# Minibinder design against a molybdopterin synthase sulfur carrier subunit

The target is the molybdopterin synthase sulfur carrier subunit from Chloroflexota.

Target sequence: MLVKVKLFATLRKYLPGATLGTAVDFEVQEGSSLLDLFALLNIPAEEVKLTYVNGIYCDPETILNNADEVGIFPPVGGG

Starting binder: QNFNAKSMSRREFREFQMRQFAEGMAIMIQESINRLRRIRRILEDGPELSPEELIPILRIIETMIETFVDMVNFFEEIMNR

Folding the sequences together gives this model.
């Protein structure tokens, strides 16, 4: 299944070459969580402060669905 | 978080999204206040800082600004759909 991912602030370093402000499509297995997505992106879980799925603030254990839009934010001021 | 949006009207879902954004923003504002208080304490109560010692503080402030700008832009994008 595909999810649309935006990384913000200091997390942009984990998607080098991505256009600023645009989402990137990622293929994940059905039943994947946000934690599984962080691992796929090589983002340490401690560098994630807030995650939104379709504009809804979600816990890292949240299961993703096809075409979900994910926004990932670091701690304020960076890690 | 409870995802019972299946029965929500579009207006109700938008209002829920707004409350979710406000919750995330409140968390980030409180974190920023706490960090700014630590920076203020260092600058007021500590020894005078060299230019080298000021650079990481300025970087933190710059990154804080970037994070809030990103949050506002993200929310605006979602609400304009």
């Amino acid at each position: 299944m595909l999810v649309k991912v935006k990384l913000f602030a200091t997390l942009r370093k984990y998607l080098p070459g991505a256009t600023l402000g645009t989402a990137v499509d990622f293929e994940v297995q059905e039943g994947s969580s946000l934690l599984d997505l962080f691992a796929l992106l090589n983002i340490p879980a401690e560098e994630v402060k807030l995650t939104y799925v379709n504009g809804i603030y979600c816990d890292p254990e949240t299961i993703l669905n096809n075409a979900d839009e994910v926004g990932i934010f670091p701690p304020v001021g960076g890690g | 978080q409870n995802f019972n949006a299946k029965s929500m009207s579009r207006r109700e879902f938008r209002e829920f999204q707004m409350r979710q954004f406000a919750e995330g923003m409140a968390i980030m504002i409180q974190e920023s206040i706490n960090r700014l208080r630590r920076i203020r304490r260092i600058l007021e109560d500590g020894p005078e800082l060299s230019p080298e010692e000021l650079i990481p503080i300025l970087r933190i402030i710059e990154t804080m600004i970037e994070t809030f700008v990103d949050m506002v832009n993200f929310f605006e994008e979602i609400m304009n759909r």

All structures and effects on binding here are computed estimates, and none has been measured.

## Helix 2 and the target's loops

Q: In the first trial, does changing binder aspartate 70 to glutamate give stronger predicted binding than the reference, the best design so far?

A: No, they look equivalent, so the starting design stays. The longer acid keeps the salt bridge to target Arg12 and the hydrogen bond to the Ala9 backbone, while trading packing on Phe8 for Ala9 and Leu20.

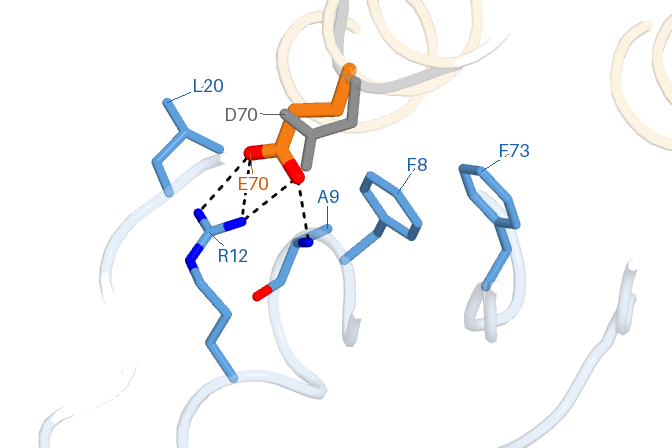
Aspartate 70 to glutamate near target Phe8, Ala9, Arg12 and Leu20, with the old side chain gray, the new one orange and target residues blue. Only one of the repeated predictions is pictured each time, with dashes for its possible hydrogen bonds; the text counts only contacts that most of the models share.

Q: Compare threonine and methionine at binder positions 64 and 66, that is, methionine 64 to threonine plus glutamate 66 to methionine, with the reference. Which is modelled to bind more tightly?

A: The reference, by far. Thr64 still touches target Val76 and swaps packing on Gly77 for a hydrogen bond to its backbone. Met66 loses the glutamate's Ala9 contact and Arg12 salt bridge. The missing charge is a plausible cause, though either replacement could contribute.

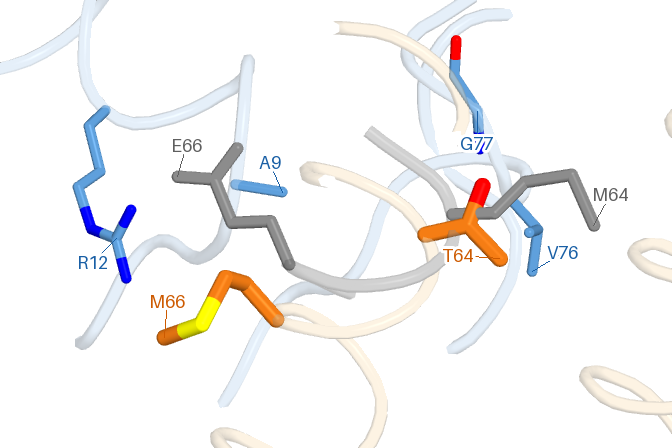
Methionine 64 to threonine and glutamate 66 to methionine, with target Ala9, Arg12, Val76 and Gly77.

Q: Would threonine 63 to serine with glutamate 66 to tyrosine be preferred for engaging the target?

A: No, predicted binding is much weaker. Ser63 lies against target Gly77 as threonine does, but Tyr66 finds no stable partner. Suspicion again falls on losing the acid beside target Arg12.

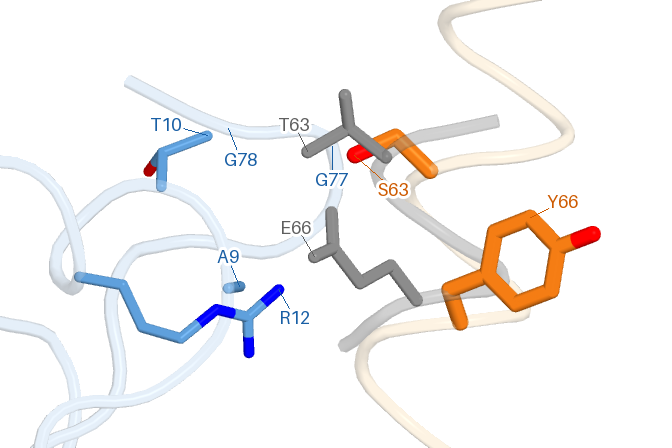
Threonine 63 to serine and glutamate 66 to tyrosine, with target Ala9, Arg12 and Gly77.

Q: Is isoleucine 60 to glutamate a predicted upgrade?

A: No, a large downgrade. Ile60 only grazes target Gly77, and Glu60 packs against it, yet binder Gln20, Glu23 and Ile27 all lose their packing on target Tyr57. A charge replacing a hydrophobic side chain may unsettle how the binder's helices sit together.

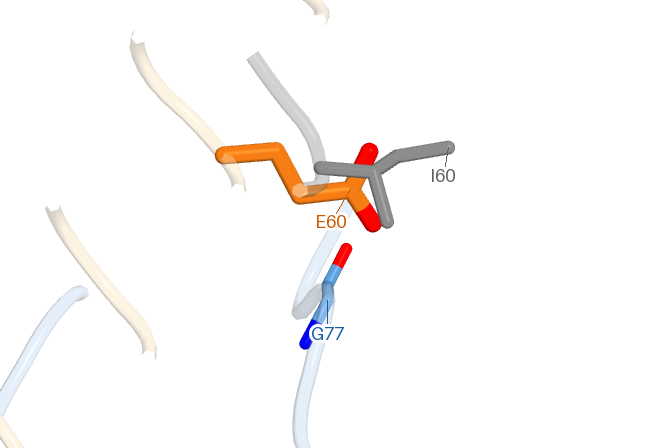
Isoleucine 60 to glutamate beside target Gly77.

## Contacts spread across the binder

Q: Rank phenylalanine 13 to threonine plus threonine 67 to lysine against the reference. Which should bind more strongly?

A: The reference, by a wide predicted margin; the variant has no reliable placement on the target. In the reference, Phe13 on helix 1 rests on target Ile56, and Thr67 on helix 2 meets Val76. Losing a ring or pushing a long, charged side chain toward valine could each hurt.

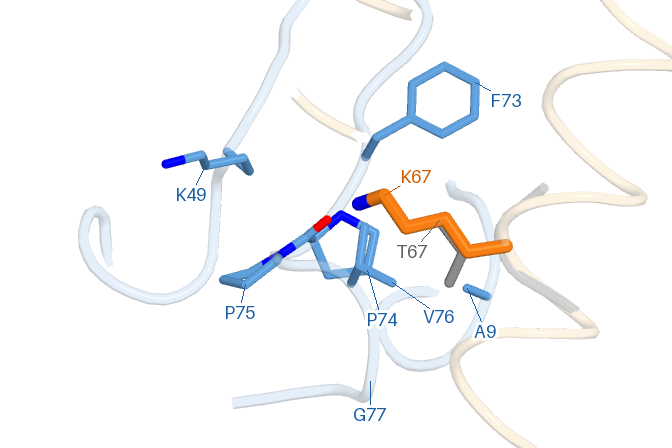
Threonine 67 to lysine, overlaid on the earlier design's pose, near target Phe73, Pro74 and Val76.

Q: Which is expected to bind more tightly, the reference or a variant with serine 32 to histidine and glutamate 77 to aspartate?

A: The reference, by far, and the variant's binding position is uncertain. Ser32 on helix 1 just brushes target Val76, while Glu77 on helix 2 pairs with target Lys6. Histidine might crowd its site, or aspartate might fall short of the lysine.

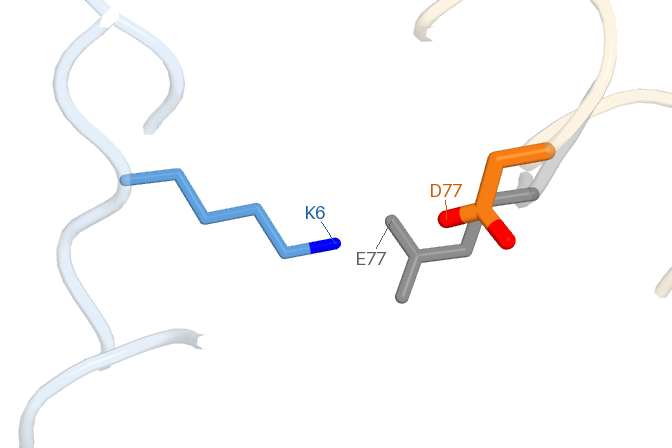
Glutamate 77 to aspartate beside target Lys6.

Q: Would predictions favor phenylalanine 3 to leucine with arginine 81 to lysine?

A: No, they strongly favor the reference. Both positions lie in loops, and neither residue at 3 steadily touches the target. Lys81 keeps the salt bridge to target Glu69. Binder Glu23 and Glu66 lose packing on target Tyr57 and Ala9, respectively, but the contacts do not explain so large a drop.

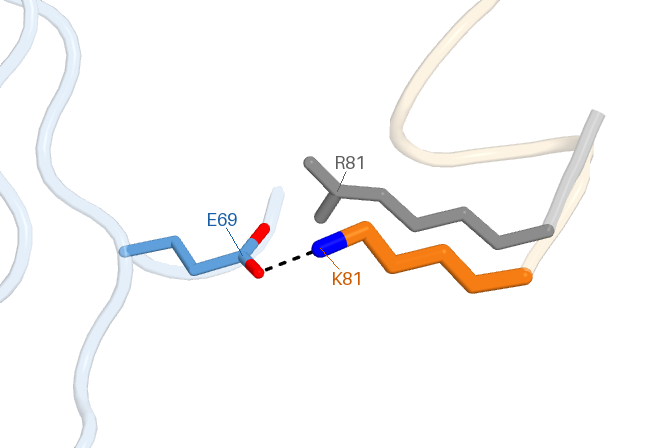
Arginine 81 to lysine beside target Glu69.

## The surface around target Phe8

Q: Is threonine 67 to serine with phenylalanine 74 to tryptophan a predicted upgrade?

A: No, a downgrade. Phe74 on helix 2 sits among target Phe8, Tyr52 and Phe73. Trp74 spreads to Lys6, Val70 and Gly71 but leaves Phe73, while Ser67 gives up target Val76 and only skims Ala9. Other contacts shift too, suggesting that the larger ring, the smaller side chain or both disturb the fit.

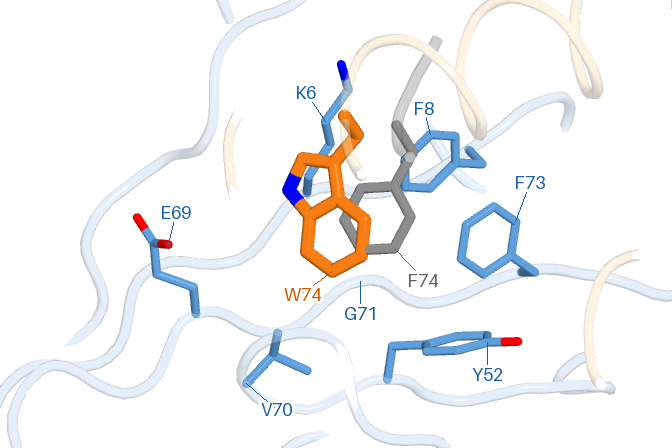
Phenylalanine 74 to tryptophan among target Lys6, Phe8, Tyr52 and Phe73.

Q: How does glutamate 66 to threonine plus aspartate 70 to phenylalanine rank against the reference?

A: Far lower in predicted binding, with no dependable model of the complex. These replacements remove the acids that pair with target Arg12, along with the side chain that hydrogen-bonds to the Ala9 backbone. Phenylalanine can do neither job, which probably outweighs any appeal of placing it near target Phe8.

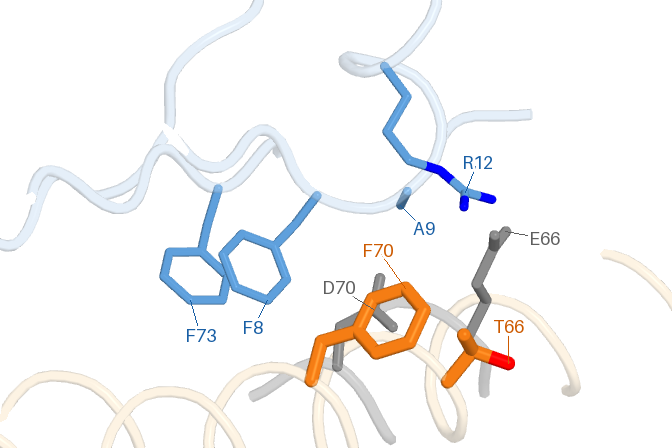
Glutamate 66 to threonine and aspartate 70 to phenylalanine, with target Phe8, Ala9 and Arg12.

## Helix 1 and target Tyr57

Q: Compare glutamine 20 to tyrosine with the reference. Which is modelled to bind more tightly?

A: The reference, by a large margin. Gln20 packs on target Ile56 and Tyr57, hydrogen-bonds to the Tyr57 backbone, and bonds through its own backbone to Tyr52. Tyr20 keeps only the packing, and binder Ile27 loses target Leu50 and Tyr57. The bulky ring seems unable to preserve the close polar fit.

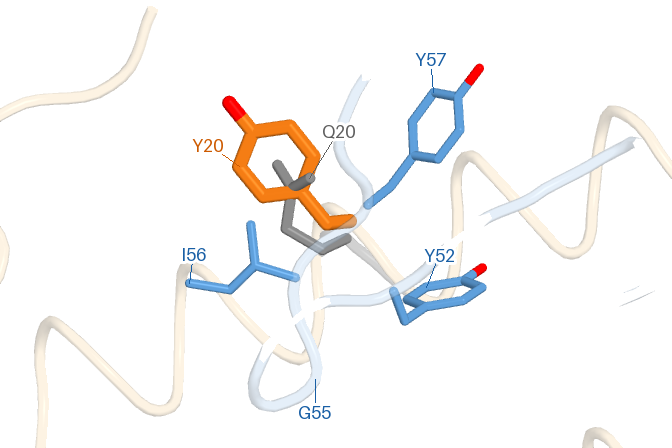
Glutamine 20 to tyrosine, with target Tyr52, Ile56 and Tyr57.

Q: Would glutamine 20 to arginine with glutamate 66 to glutamine be preferred?

A: No, the reference is predicted to bind better. Arg20 keeps the packing and the bond to the target's Tyr57 backbone, while the Tyr52 bond passes to binder Phe21. Gln66, similar in shape to glutamate but neutral, loses target Ala9 and Arg12. That fits a need for charge at 66, though Arg20 may share the blame.

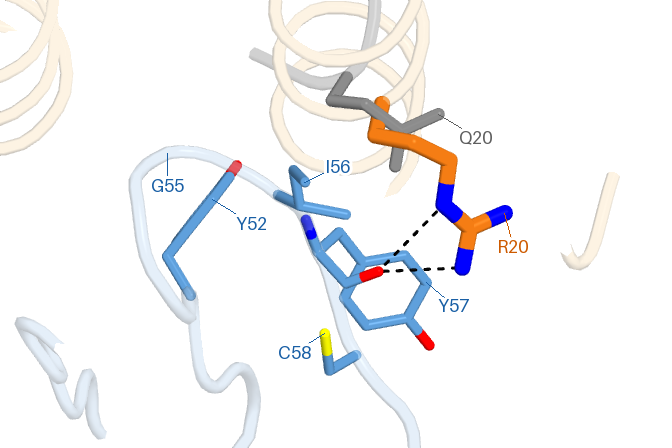
Glutamine 20 to arginine, with target Tyr52, Ile56 and Tyr57.

Q: Is glutamate 23 to isoleucine a predicted upgrade?

A: Yes, and this variant becomes the reference. Both side chains pack on target Tyr57, but glutamate makes no salt bridge to the target, and isoleucine likely offers the ring a better nonpolar surface. Binder Met71 also gains contact with target Leu50.

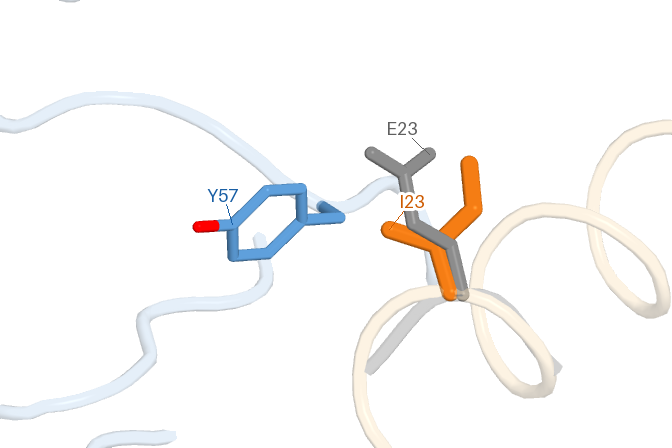
Glutamate 23 to isoleucine beside target Tyr57.

Q: Rank phenylalanine 13 to leucine plus glutamine 20 to histidine against the Ile23 reference. Which should bind more strongly?

A: Neither; the predictions are about equal, and the reference stays. Position 13 has no steady target contact in either design. His20 preserves the hydrogen bonds to target Tyr52 and the Tyr57 backbone, and packs on Ile56 and Tyr57. Its compact polar ring apparently manages what tyrosine cannot.

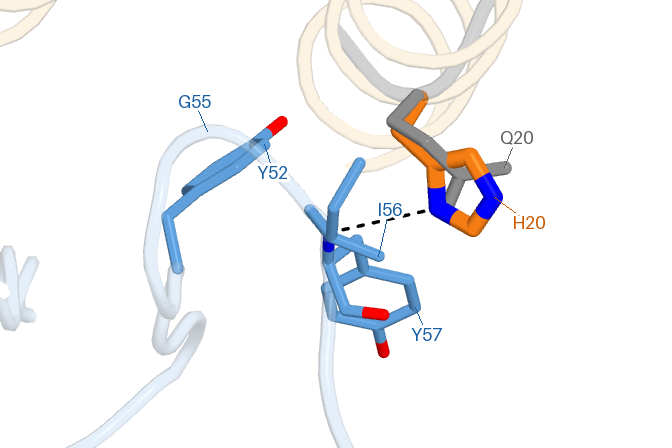
Glutamine 20 to histidine, with target Tyr52, Ile56 and Tyr57.

## Around the target's tail

Q: Which is expected to bind more tightly, the reference or glutamate 31 to aspartate with arginine 81 to glutamine?

A: Neither, so the reference stays. Asp31 on helix 1 keeps its packing on target Pro75 and Val76 and its bond to the Val76 backbone, and adds a salt bridge to Lys49. Gln81 loses the bridge to target Glu69. Gain and loss may cancel, or both may be minor.

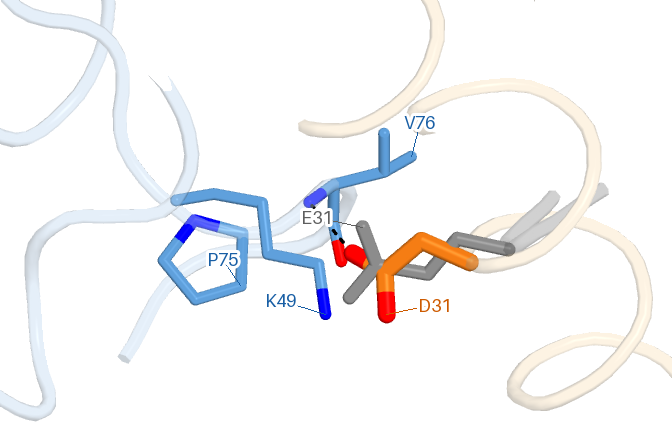
Glutamate 31 to aspartate, with target Lys49, Pro75 and Val76.

Q: Would threonine 63 to serine alone be preferred?

A: No, predicted binding is about the same, and Thr63 stays. Serine keeps the contact with target Gly77 and adds a hydrogen bond to the Gly78 backbone, without evident benefit. This tolerance points to Tyr66 as the likelier problem in their earlier pairing, although the reference has since changed.

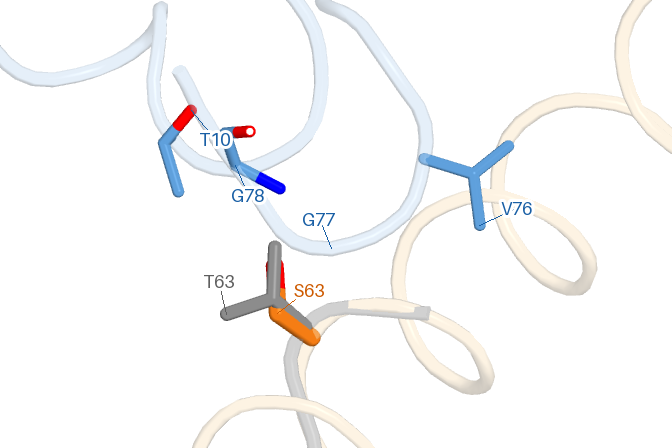
Threonine 63 to serine, with target Gly77 and Gly78.

## The nonpolar face and its borders

Q: Is glycine 24 to methionine with phenylalanine 74 to lysine a predicted upgrade?

A: No, a severe downgrade, with no trustworthy bound arrangement. Gly24 on helix 1 comes close enough for its backbone to hydrogen-bond with target Tyr52, so methionine may not fit. Lysine at 74 puts a charge where a ring meets target Phe8, Tyr52 and Phe73. Either could be enough.

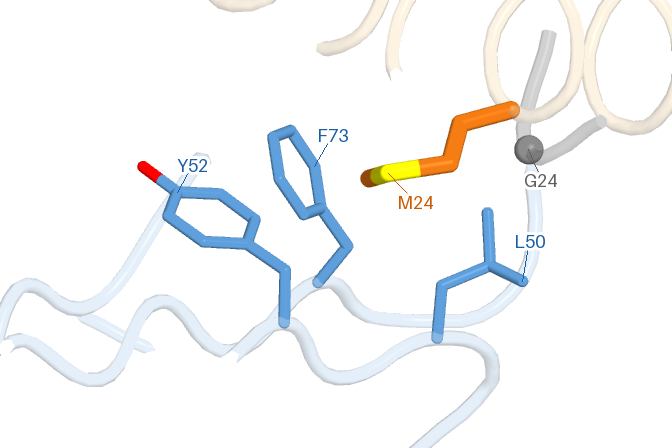
Glycine 24 to methionine, with target Leu50, Tyr52 and Phe73.

Q: How does threonine 67 to valine plus aspartate 70 to glutamate rank against the reference?

A: It appears stronger in the prediction and becomes the reference. Valine exchanges threonine's hydroxyl for a methyl group and packs on target Pro74 instead of Val76. Glu70 retains target Phe8, the Ala9 backbone bond and the Arg12 salt bridge, and adds packing on Ala9 and Leu20. Binder Arg35 loses its bond to the target's Gly77 backbone. Since Glu70 alone is neutral in the starting design, Val67 or the combination may be responsible, but valine is never tested alone.

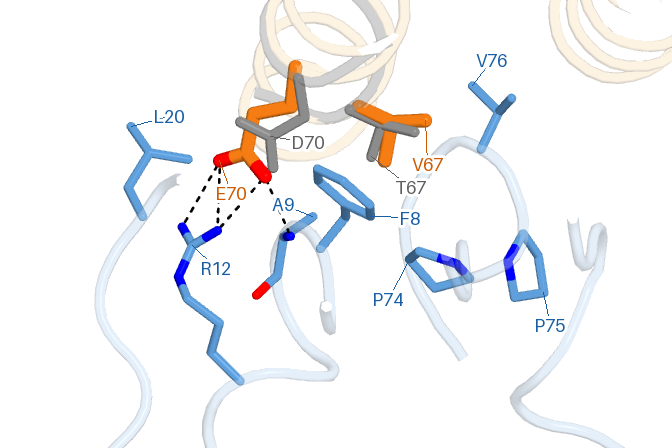
Threonine 67 to valine and aspartate 70 to glutamate, with target Phe8, Ala9, Arg12, Leu20 and Pro74.

Q: Compare phenylalanine 16 to tyrosine with this reference. Which is modelled to bind more tightly?

A: The reference, by far; the variant cannot be placed with confidence. Phe16 on helix 1 lies against target Ile56. The added hydroxyl may be unwelcome there, but the contacts alone do not explain an effect this large.

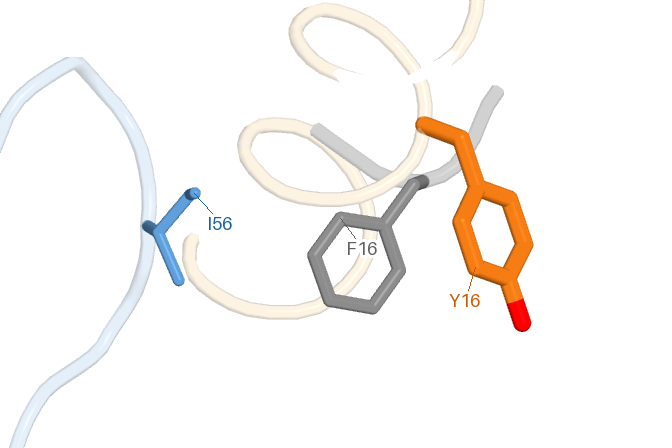
Phenylalanine 16 to tyrosine, overlaid on the earlier design's pose, beside target Ile56.

## What this target wants

The best design carries glutamate 23 to isoleucine, threonine 67 to valine and aspartate 70 to glutamate. It is predicted to bind better than the start, with a confidently modelled interface.

Final binder: QNFNAKSMSRREFREFQMRQFAIGMAIMIQESINRLRRIRRILEDGPELSPEELIPILRIIETMIEVFVEMVNFFEEIMNR

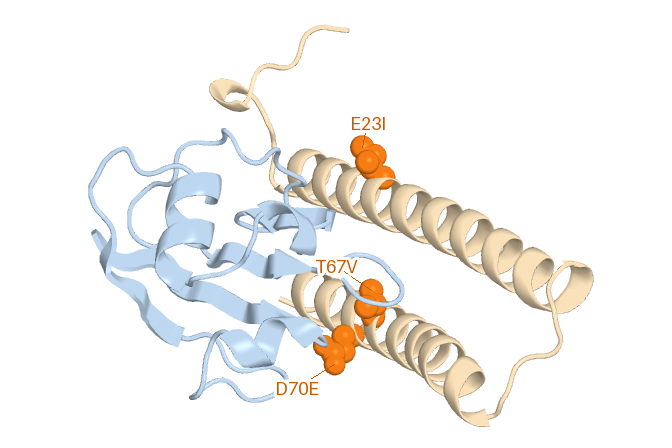
The final complex, with the target pale blue, the binder pale orange and the side chains that differ from the start as orange spheres.

On helix 1, the predictions favor Phe16 against target Ile56, nonpolar Ile23 against Tyr57, and glutamine or histidine at 20 to hydrogen-bond with the Tyr57 backbone. Binder Ile27 and Met28 cover target Leu50, and Gly24 probably needs to stay small.

On helix 2, they favor acids at 66 and 70 facing target Arg12, with Val67 against Pro74 and Phe74 in the target's aromatic patch. Binder Glu77 pairs with target Lys6 and seems worth keeping.

They disfavor tyrosine at binder positions 16 and 20 and glutamate at 60. Neutral residues at 66 and lysine at 67 or 74 also look risky, though these appear only in paired replacements. Extra contacts alone do not ensure better predicted binding: the favored designs put nonpolar side chains against nonpolar target surface while keeping the salt bridges to Arg12.